Minibinder variants against grey seal myoglobin

The binder covers a hydrophobic cleft in myoglobin from Halichoerus grypus, together with the histidines and lysines around it. In the natural protein, this cleft holds heme.

Target sequence: MGLSDGEWHLVLNVWGKVETDLAGHGQEVLIRLFKSHPETLEKFDKFKHLKSEDDMRRSEDLRKHGNTVLTALGGILKKKGHHEAELKPLAQSHATKHKIPIKYLEFISEAIIHVLHSKHPAEFGADAQAAMKKALELFRNDIAAKYKELGFHG

Starting minibinder, 80 residues: SMTKEERIFLEMKKEAYRLAMLELRDDPGASDADRADTMLQHLVRIAVRRENSGAQIYALLYALPPEAAIEEFREVRRLQ

Predicted starting complex, target first:
């Protein structure tokens, strides 16, 4: 079940706040991910030496990586759920290369919700939070369906 | 044979690769992980500029498991 136009408006409105500082938001999202799920940090050789949140906040590489992640995600969200048409042509050749567990997409979704709630409580009220959860779940479910279709269980 | 979408994505990756190698041209200490990361940054910018959500999706998936990004960088390098 997709999102309504009103729900997409709520998602994209809060994303406008994220875009005022993509690198800073991305950095905080990755910090939250690593704190909540330390096993994910082991997958990032460039970052696993970071011992504290202060070290993570001082890391320009982490800021750049967060920027990359949220820039890509923002483009996906702006398609308002119409990303399946773009998934299909590339799924055969690329789905098995990613090897990202679906649970990591769930973990980063949780981190995004946490950071938005913390940084933008006025714009990220209950309705906006529910809409963003739906949007991120829609994306995860589309990826999971492609993994299953191709025999990969991520 | 490659679909049109696969050819377009490959050309974006090749452009991102060229921009990464240009950016890092004076850094002989850059690892393949550094090069892959830089290529990915350029790939995302290109994908957003061209409004290609398929490319944005797969760039996001590469950004989360860095091993996949390194493998992709090496594959593109072999095609140069």
């Amino acid at each position: 079940m997709g999102l309504s136009d009103g729900e997409w408006h709520l998602v994209l409105n809060v994303w406008g706040k994220v875009e005022t500082d993509l690198a800073g938001h991305g950095q905080e999202v990755l910090i939250r991910l690593f704190k909540s799920h330390p096993e994910t940090l082991e997958k990032f050789d460039k970052f696993k030496h970071l011992k504290s949140e202060d070290d993570m906040r001082r890391s320009e590489d982490l800021r750049k990586h967060g920027n990359t992640v949220l820039t890509a995600l923002g483009g996906i969200l702006k398609k308002k759920g119409h990303h399946e048409a773009e998934l299909k042509p590339l799924a055969q050749s690329h789905a098995t290369k990613h090897k990202i567990p679906i649970k990591y997409l769930e973990f980063i979704s949780e981190a995004i919700i946490h950071v938005l709630h913390s940084k933008h409580p006025a714009e990220f009220g209950a309705d906006a939070q529910a809409a963003m959860k739906k949007a991120l779940e829609l994306f995860r479910n589309d990826i999971a369906a492609k993994y299953k279709e191709l025999g990969f269980h991520g | 044979s490659m679909t049109k979408e696969e050819r377009i994505f490959l050309e974006m990756k090749k452009e991102a690769y060229r921009l990464a190698m240009l950016e890092l041209r004076d850094d002989p200490g850059a690892s393949d992980a550094d090069r892959a990361d830089t290529m990915l940054q350029h790939l995302v910018r290109i994908a957003v500029r061209r409004e290609n959500s398929g490319a944005q999706i797969y760039a996001l998936l590469y950004a989360l498991p860095p091993e996949a990004a390194i493998e992709e960088f090496r594959e593109v390098r072999r095609l140069q």

All structures and binding outcomes here are computational predictions, and none comes from an assay.

Binder helix 3 lies in the cleft, with I57, L60 and L61 against target residues including I76, V69, F139 and I100. Helix 1 meets target P89 and L90, helix 2 covers target T68 to A72, and helix 4 reaches target F44, K97 and H98. Edits are always in the binder, and each variant is compared with the parent, the best design so far.

1. Y to N at position 58 and L to M at position 60 together give a predicted loss. In helix 3, N58 keeps the hydrogen bond to the backbone of target A91 but loses the ring's packing against target L87, L90 and H94. Binder M60 retains the leucine's partners and adds target L73, so position 58 is the likelier cause, though neither edit is isolated.

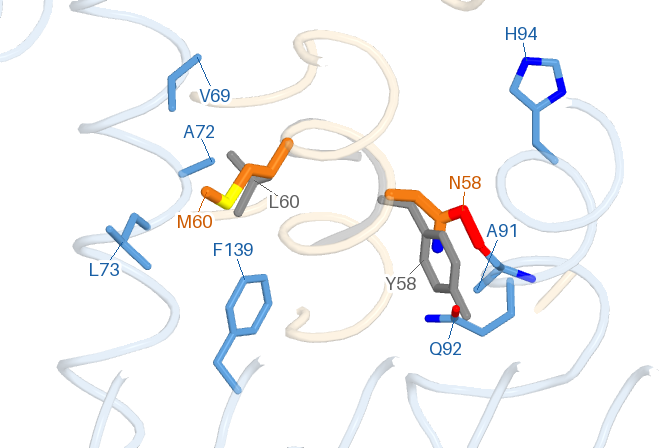
Y to N at position 58 and L to M at position 60 near target V69, A91, H94 and F139, with old side chains gray, new ones orange and target residues blue. Throughout, dashed lines are the polar contacts of just the one model drawn; a bond that most other predictions lack is treated as absent in the text.

2. With L to H at position 40 and L to Q at position 61, predicted binding is reduced. Position 40, in helix 2, still rests on target T68. Binder Q61 gives up target L105 and hydrogen bonds to the backbone of target H98. An amide may be a poor substitute for leucine in this nonpolar recess, although the histidine could also contribute.

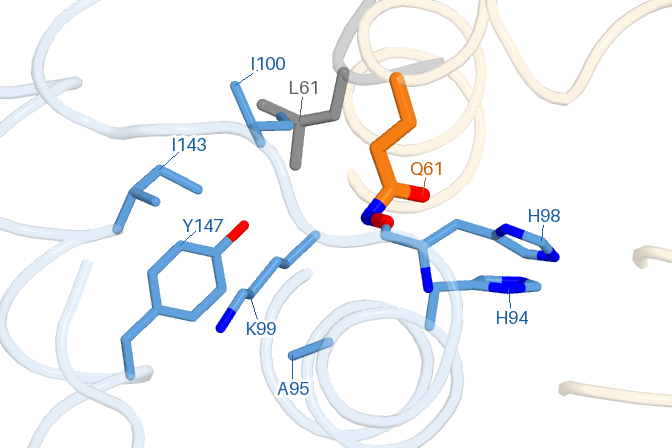
L to Q at position 61, with target H98, K99 and I100.

3. T to V at position 3, P to Y at position 66 and E to Y at position 75 are predicted to be strongly damaging. Binder V3 makes no lasting contact. In helix 4, Y66 spreads across target F44, K46, F47 and H65, while Y75 exchanges a salt bridge with target K97 for packing on target H94. Losing that charge pair or the rigid proline may outweigh the added contacts.

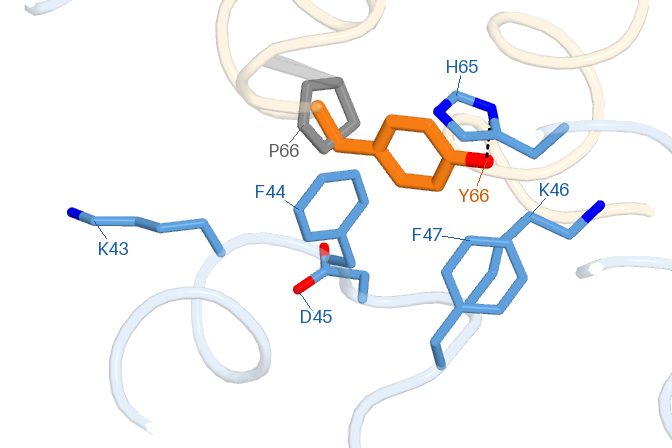
P to Y at position 66, with target F44, K46, F47 and H65.

4. The variant with E to S at position 6, V to T at position 44 and S to Q at position 53 comes out behind in the prediction. The short S6 no longer reaches target L90 or S93. Binder T44 keeps the valine's partners, and Q53 adds hydrogen bonds to the target backbone at H82 and H83. A looser helix 1 is one possible explanation.

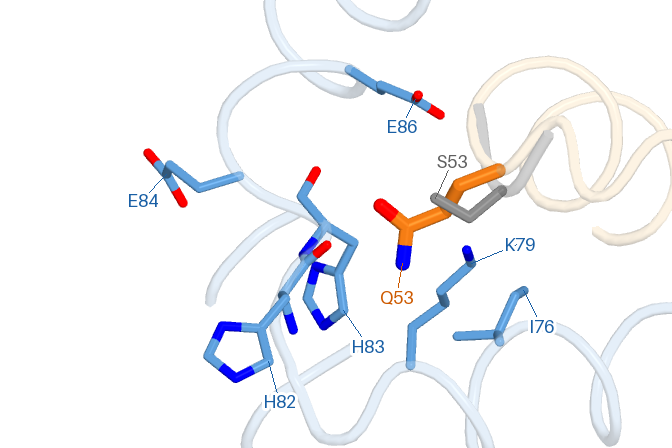
S to Q at position 53, with target K79, H82, H83 and E86.

5. E to F at position 5 with Q to N at position 56 is a predicted loss. In helix 1, F5 keeps target P89 and adds target E86. In helix 3, the shorter N56 loses its hydrogen bond to the backbone of target G75 and settles against target A72 and I76. These nonpolar neighbours may suit an amide poorly, but the two edits cannot be separated.

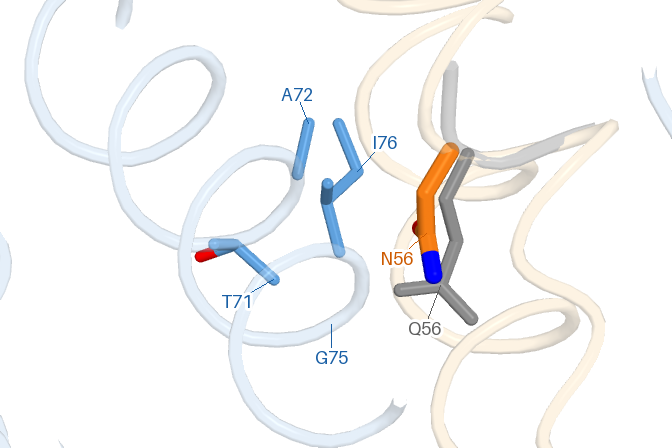
Q to N at position 56, with target A72, G75 and I76.

6. L to M at position 61 and P to E at position 66 are predicted to be damaging. Binder M61 stays on target I100 but trades target L105 for I143. Binder E66 hydrogen bonds to the backbone of target D45 and K46, while bringing its negative charge near that of D45. Either the altered packing or the repulsion could be responsible.

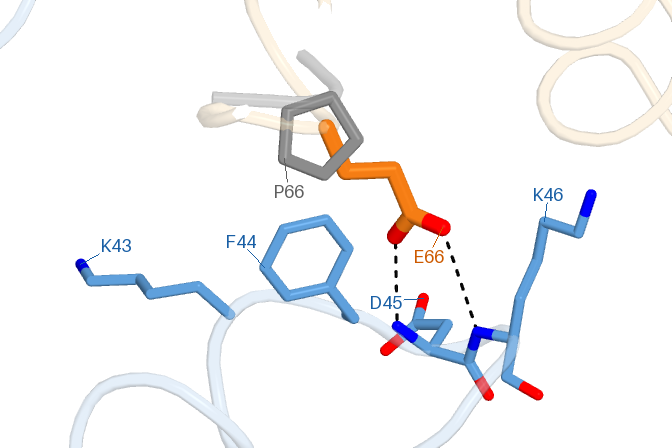
P to E at position 66, with target K43, F44, D45 and K46.

7. For E to M at position 5, Y to W at position 58 and A to Q at position 68, predicted binding is reduced. Each adds contact: M5 with target L90, W58 with target A95, and Q68 through a hydrogen bond to target H98. However, position 58 loses its bond to the backbone of target A91, and binder L64 leaves target I100. The added bulk may disturb the seating of helix 3.

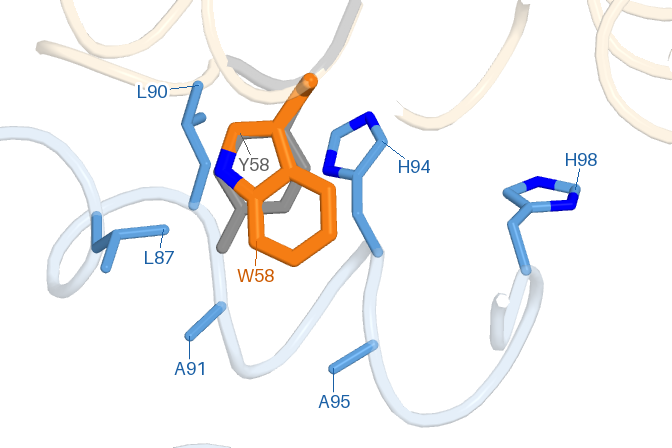
Y to W at position 58, with target L87, L90, H94 and A95.

8. F to Y at position 9, Y to I at position 58 and E to A at position 71 leave predicted binding essentially unchanged, and the parent is kept. Binder Y9 still covers target L90 and H94, and position 71 remains peripheral. Binder I58 lies against target L90, A91 and H94, suggesting that a nonpolar side chain can serve here without a ring or hydroxyl.

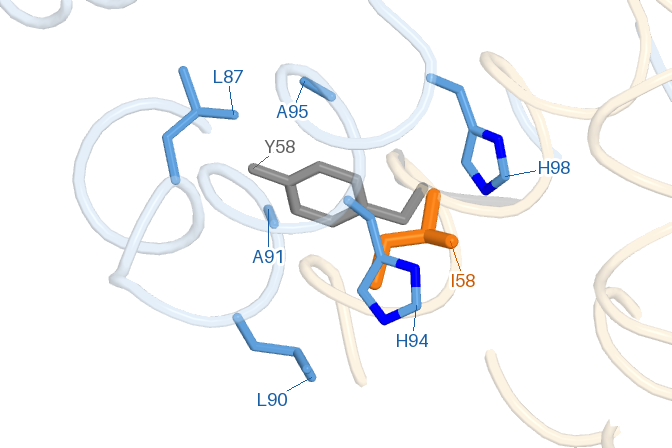
Y to I at position 58, with target L90, A91 and H94.

9. P to E at position 66, alone, is predicted to be tolerated, with no gain to carry forward. The glutamate again replaces proline's contact with target K43 by hydrogen bonds to the backbone of target D45 and K46, perhaps offset by repulsion from D45. This points to the methionine at position 61 as the likely liability in variant 6.

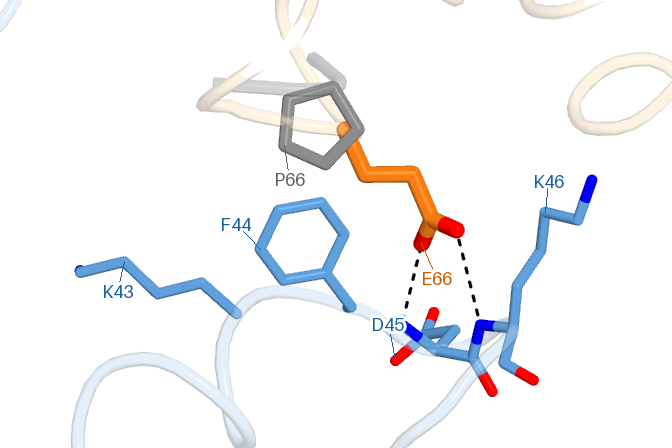
P to E at position 66, beside target F44, D45 and K46.

10. Q to R at position 56 produces a large predicted loss. The arginine lies against target A72 and G75 without the glutamine's hydrogen bond to the G75 backbone. Binder E5 and F9 also lose their packing on target P89, L90 and H94. A long, charged side chain seems to fit badly against these small, uncharged residues and may shift the whole binder.

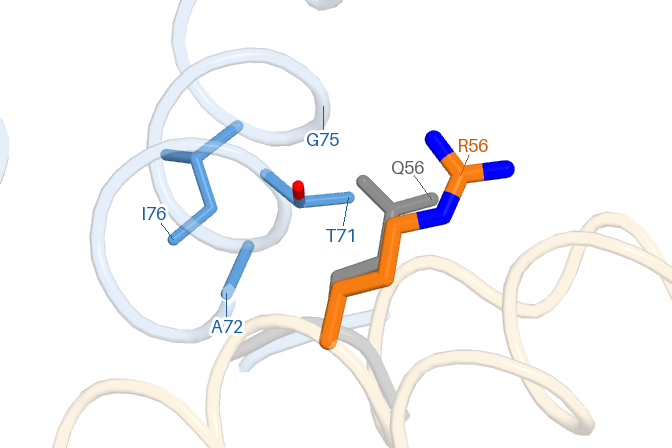
Q to R at position 56, with target T71, A72, G75 and I76.

11. F to N at position 9, Q to W at position 41 and L to H at position 61 come out behind in the prediction. Binder N9 gives up target L90 and H94, while W41 gains packing on target T68 and T71. Binder H61 hydrogen bonds to target Y147 but loses target L105, as glutamine and methionine do. This fits a preference for leucine, though the missing ring at position 9 may matter too.

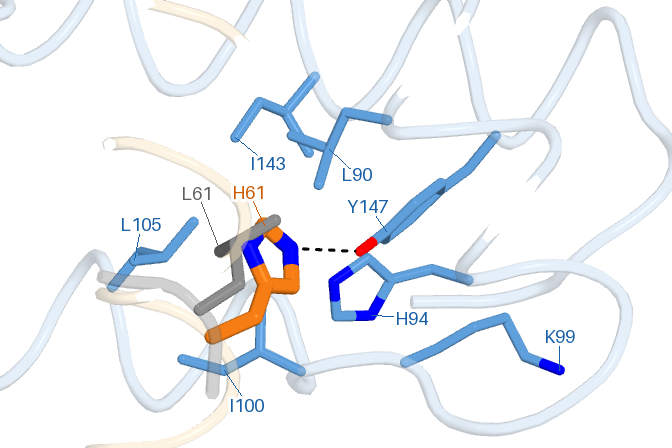
L to H at position 61, with target H94, I100, L105 and Y147.

12. Y to D at position 62 is predicted to be advantageous, and this variant becomes the parent. The helix 3 aspartate keeps a hydrogen bond to target H94 while dropping the ring's contact with target H98. Elsewhere, binder D37 gains a hydrogen bond to target H65. A compact carboxylate plausibly suits this edge of the cleft, which is rich in histidine and lysine.

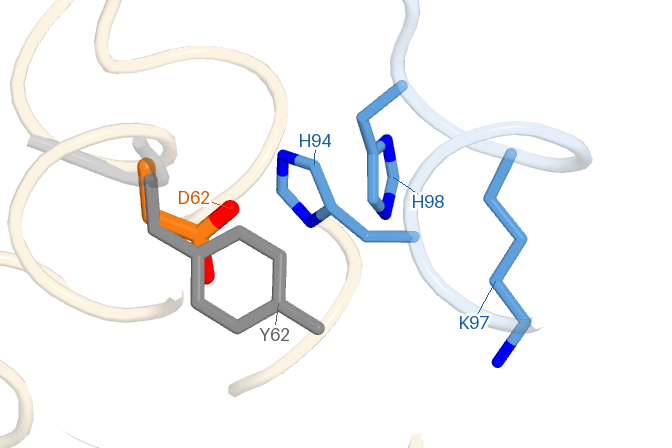
Y to D at position 62, with target H94, K97 and H98.

13. With I to A at position 57 and Y to M at position 58, predicted binding is probably reduced. Binder A57 keeps target F139 but no longer reaches target I76, H83 or L87. Binder M58 holds target L90 and H94 and adds A91. Space left by the isoleucine could be the cost in this particular combination.

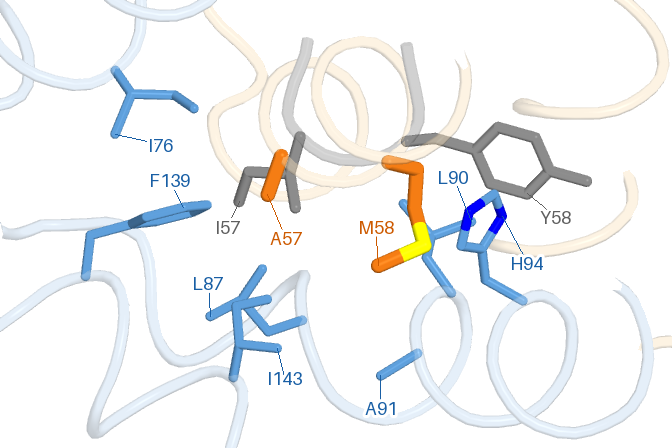
I to A at position 57 and Y to M at position 58, with target I76, L87, L90, H94 and F139.

14. F to Y at position 9, Q to F at position 41 and A to L at position 55 give a large predicted loss. Binder F41 meets target T68, and L55 presses on target L90. Binder Y9 now hydrogen bonds to target H94, while binder D62 loses that bond. Since Y9 is tolerated in variant 8, competition with the newer D62, or bulk at the other two positions, may be responsible.

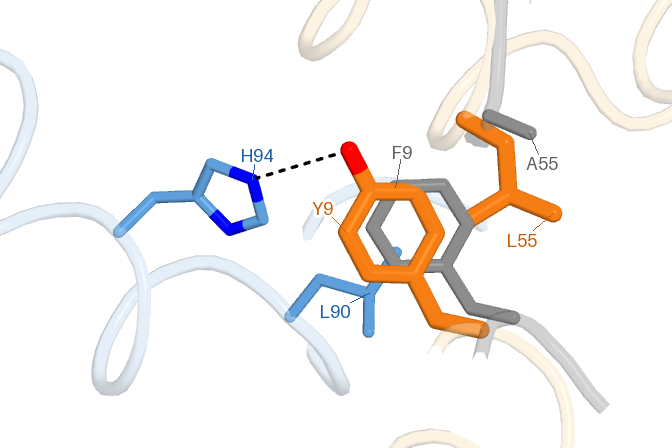
F to Y at position 9 and A to L at position 55, with target L90 and H94.

15. Y to Q at position 58 and D to Y at position 62 are predicted to be damaging. Binder Q58 keeps target L90 and hydrogen bonds to target S93, while the restored Y62 rests on target A95. Neither now engages target H94. Undoing the edit of variant 12 probably explains at least part of the loss.

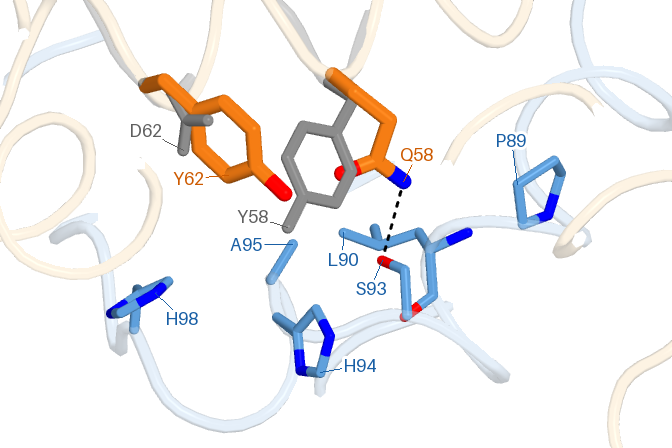
Y to Q at position 58 and D to Y at position 62, with target L90, S93, H94 and A95.

16. G to K at position 54 with D to Y at position 62 comes out far behind in the prediction. Early in helix 3, the glycine's backbone hydrogen bond to target E86 gives way to lysine packing on target P89 and L90. Binder Y62 still bonds to target H94. The loss exceeds what variant 12 suggests for the reversal alone, so position 54 may have little room for a long side chain.

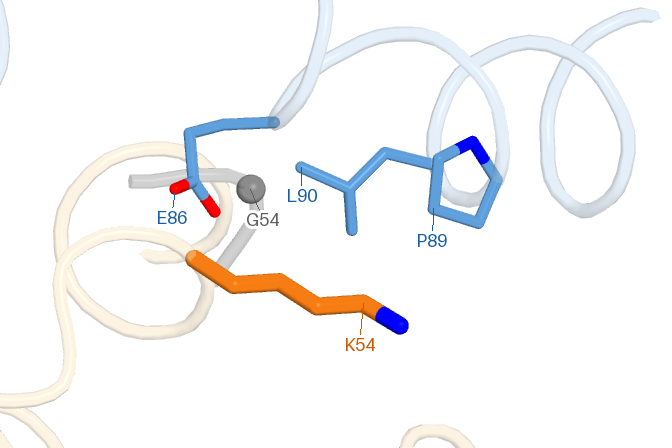
G to K at position 54, with target E86, P89 and L90.

17. Q to A at position 56 and I to A at position 57 give a large predicted gain, and both pass into the parent. Binder A56 only grazes target A72 and I76, and A57 keeps target I76 and F139. Meanwhile, binder V48 reaches target G75, and the backbone of binder E51 bonds to target K79. Smaller side chains may let the binder sit closer. Variant 13 hints that A57 is insufficient by itself, but A56 is never tested alone.

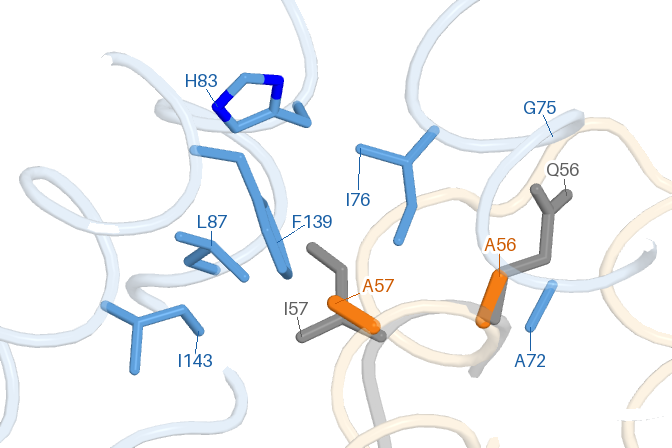
Q to A at position 56 and I to A at position 57, with target A72, G75, I76 and F139.

18. With R to Q at position 45, Y to M at position 58 and P to N at position 65, predicted binding is improved, and all three edits are kept. Binder M58 retains target L90, A91 and H94 but loses target L87. Binder Q45 brushes target N67 and T71, and the loop residue N65 gives up proline's packing on target K43, F44 and Y104. These contacts do not readily explain the gain, and no single edit can be credited.

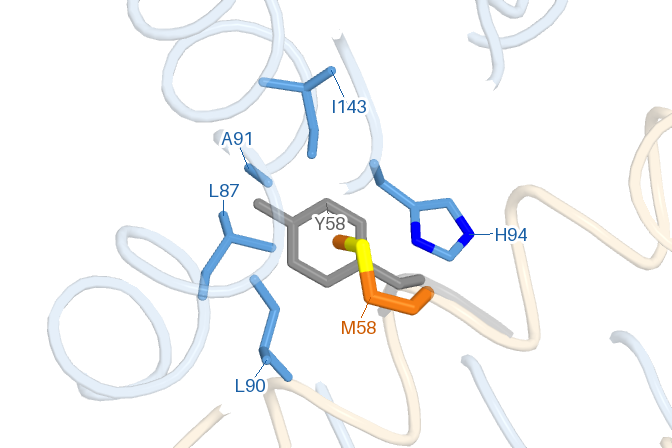
Y to M at position 58, with target L87, L90, A91 and H94.

Variant 18 is the best design overall, far ahead of the start in predicted binding and with a confidently modelled interface. It carries Q45, A56, A57, M58, D62 and N65.

Final sequence: SMTKEERIFLEMKKEAYRLAMLELRDDPGASDADRADTMLQHLVQIAVRRENSGAAAMALLDALNPEAAIEEFREVRRLQ

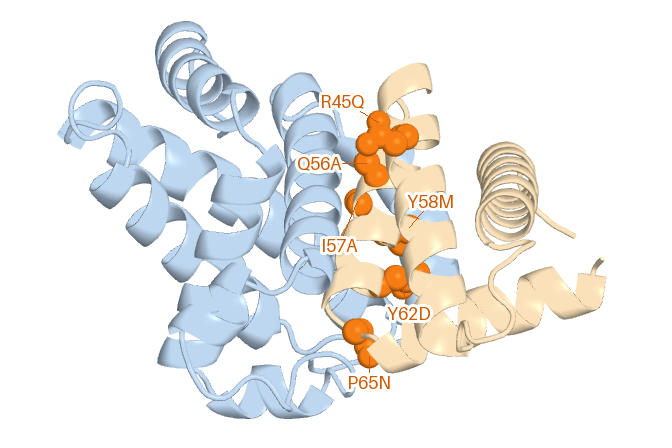
The final complex, with the target pale blue, the binder pale orange and side chains that differ from the start as orange spheres.

For this target, the predictions favor a closely fitting helix 3. It carries small residues at 54, 56 and 57, with glycine beside target E86 and paired alanines facing target A72, I76 and F139. Position 58 suits a hydrophobic side chain such as methionine against target L90, A91 and H94. Leucine at 60 meets target V69 and F139, leucine at 61 reaches target I100 and L105, and aspartate is preferred over tyrosine at 62, beside target H94.

Around this core, the favored design keeps F9 on target L90 and V44 on target T68, T71 and A72. Its acidic residues pair with lysines at the rim, D34 and D37 with target K46, and E72 and E75 with target K97, although no variant isolates these contributions. The predictions argue most directly against arginine at 56. Combined edits also caution against lysine at 54, amides or tryptophan at 58, and replacing leucine at 61. Added bulk or an extra hydrogen bond is no assurance of better predicted binding in this cleft.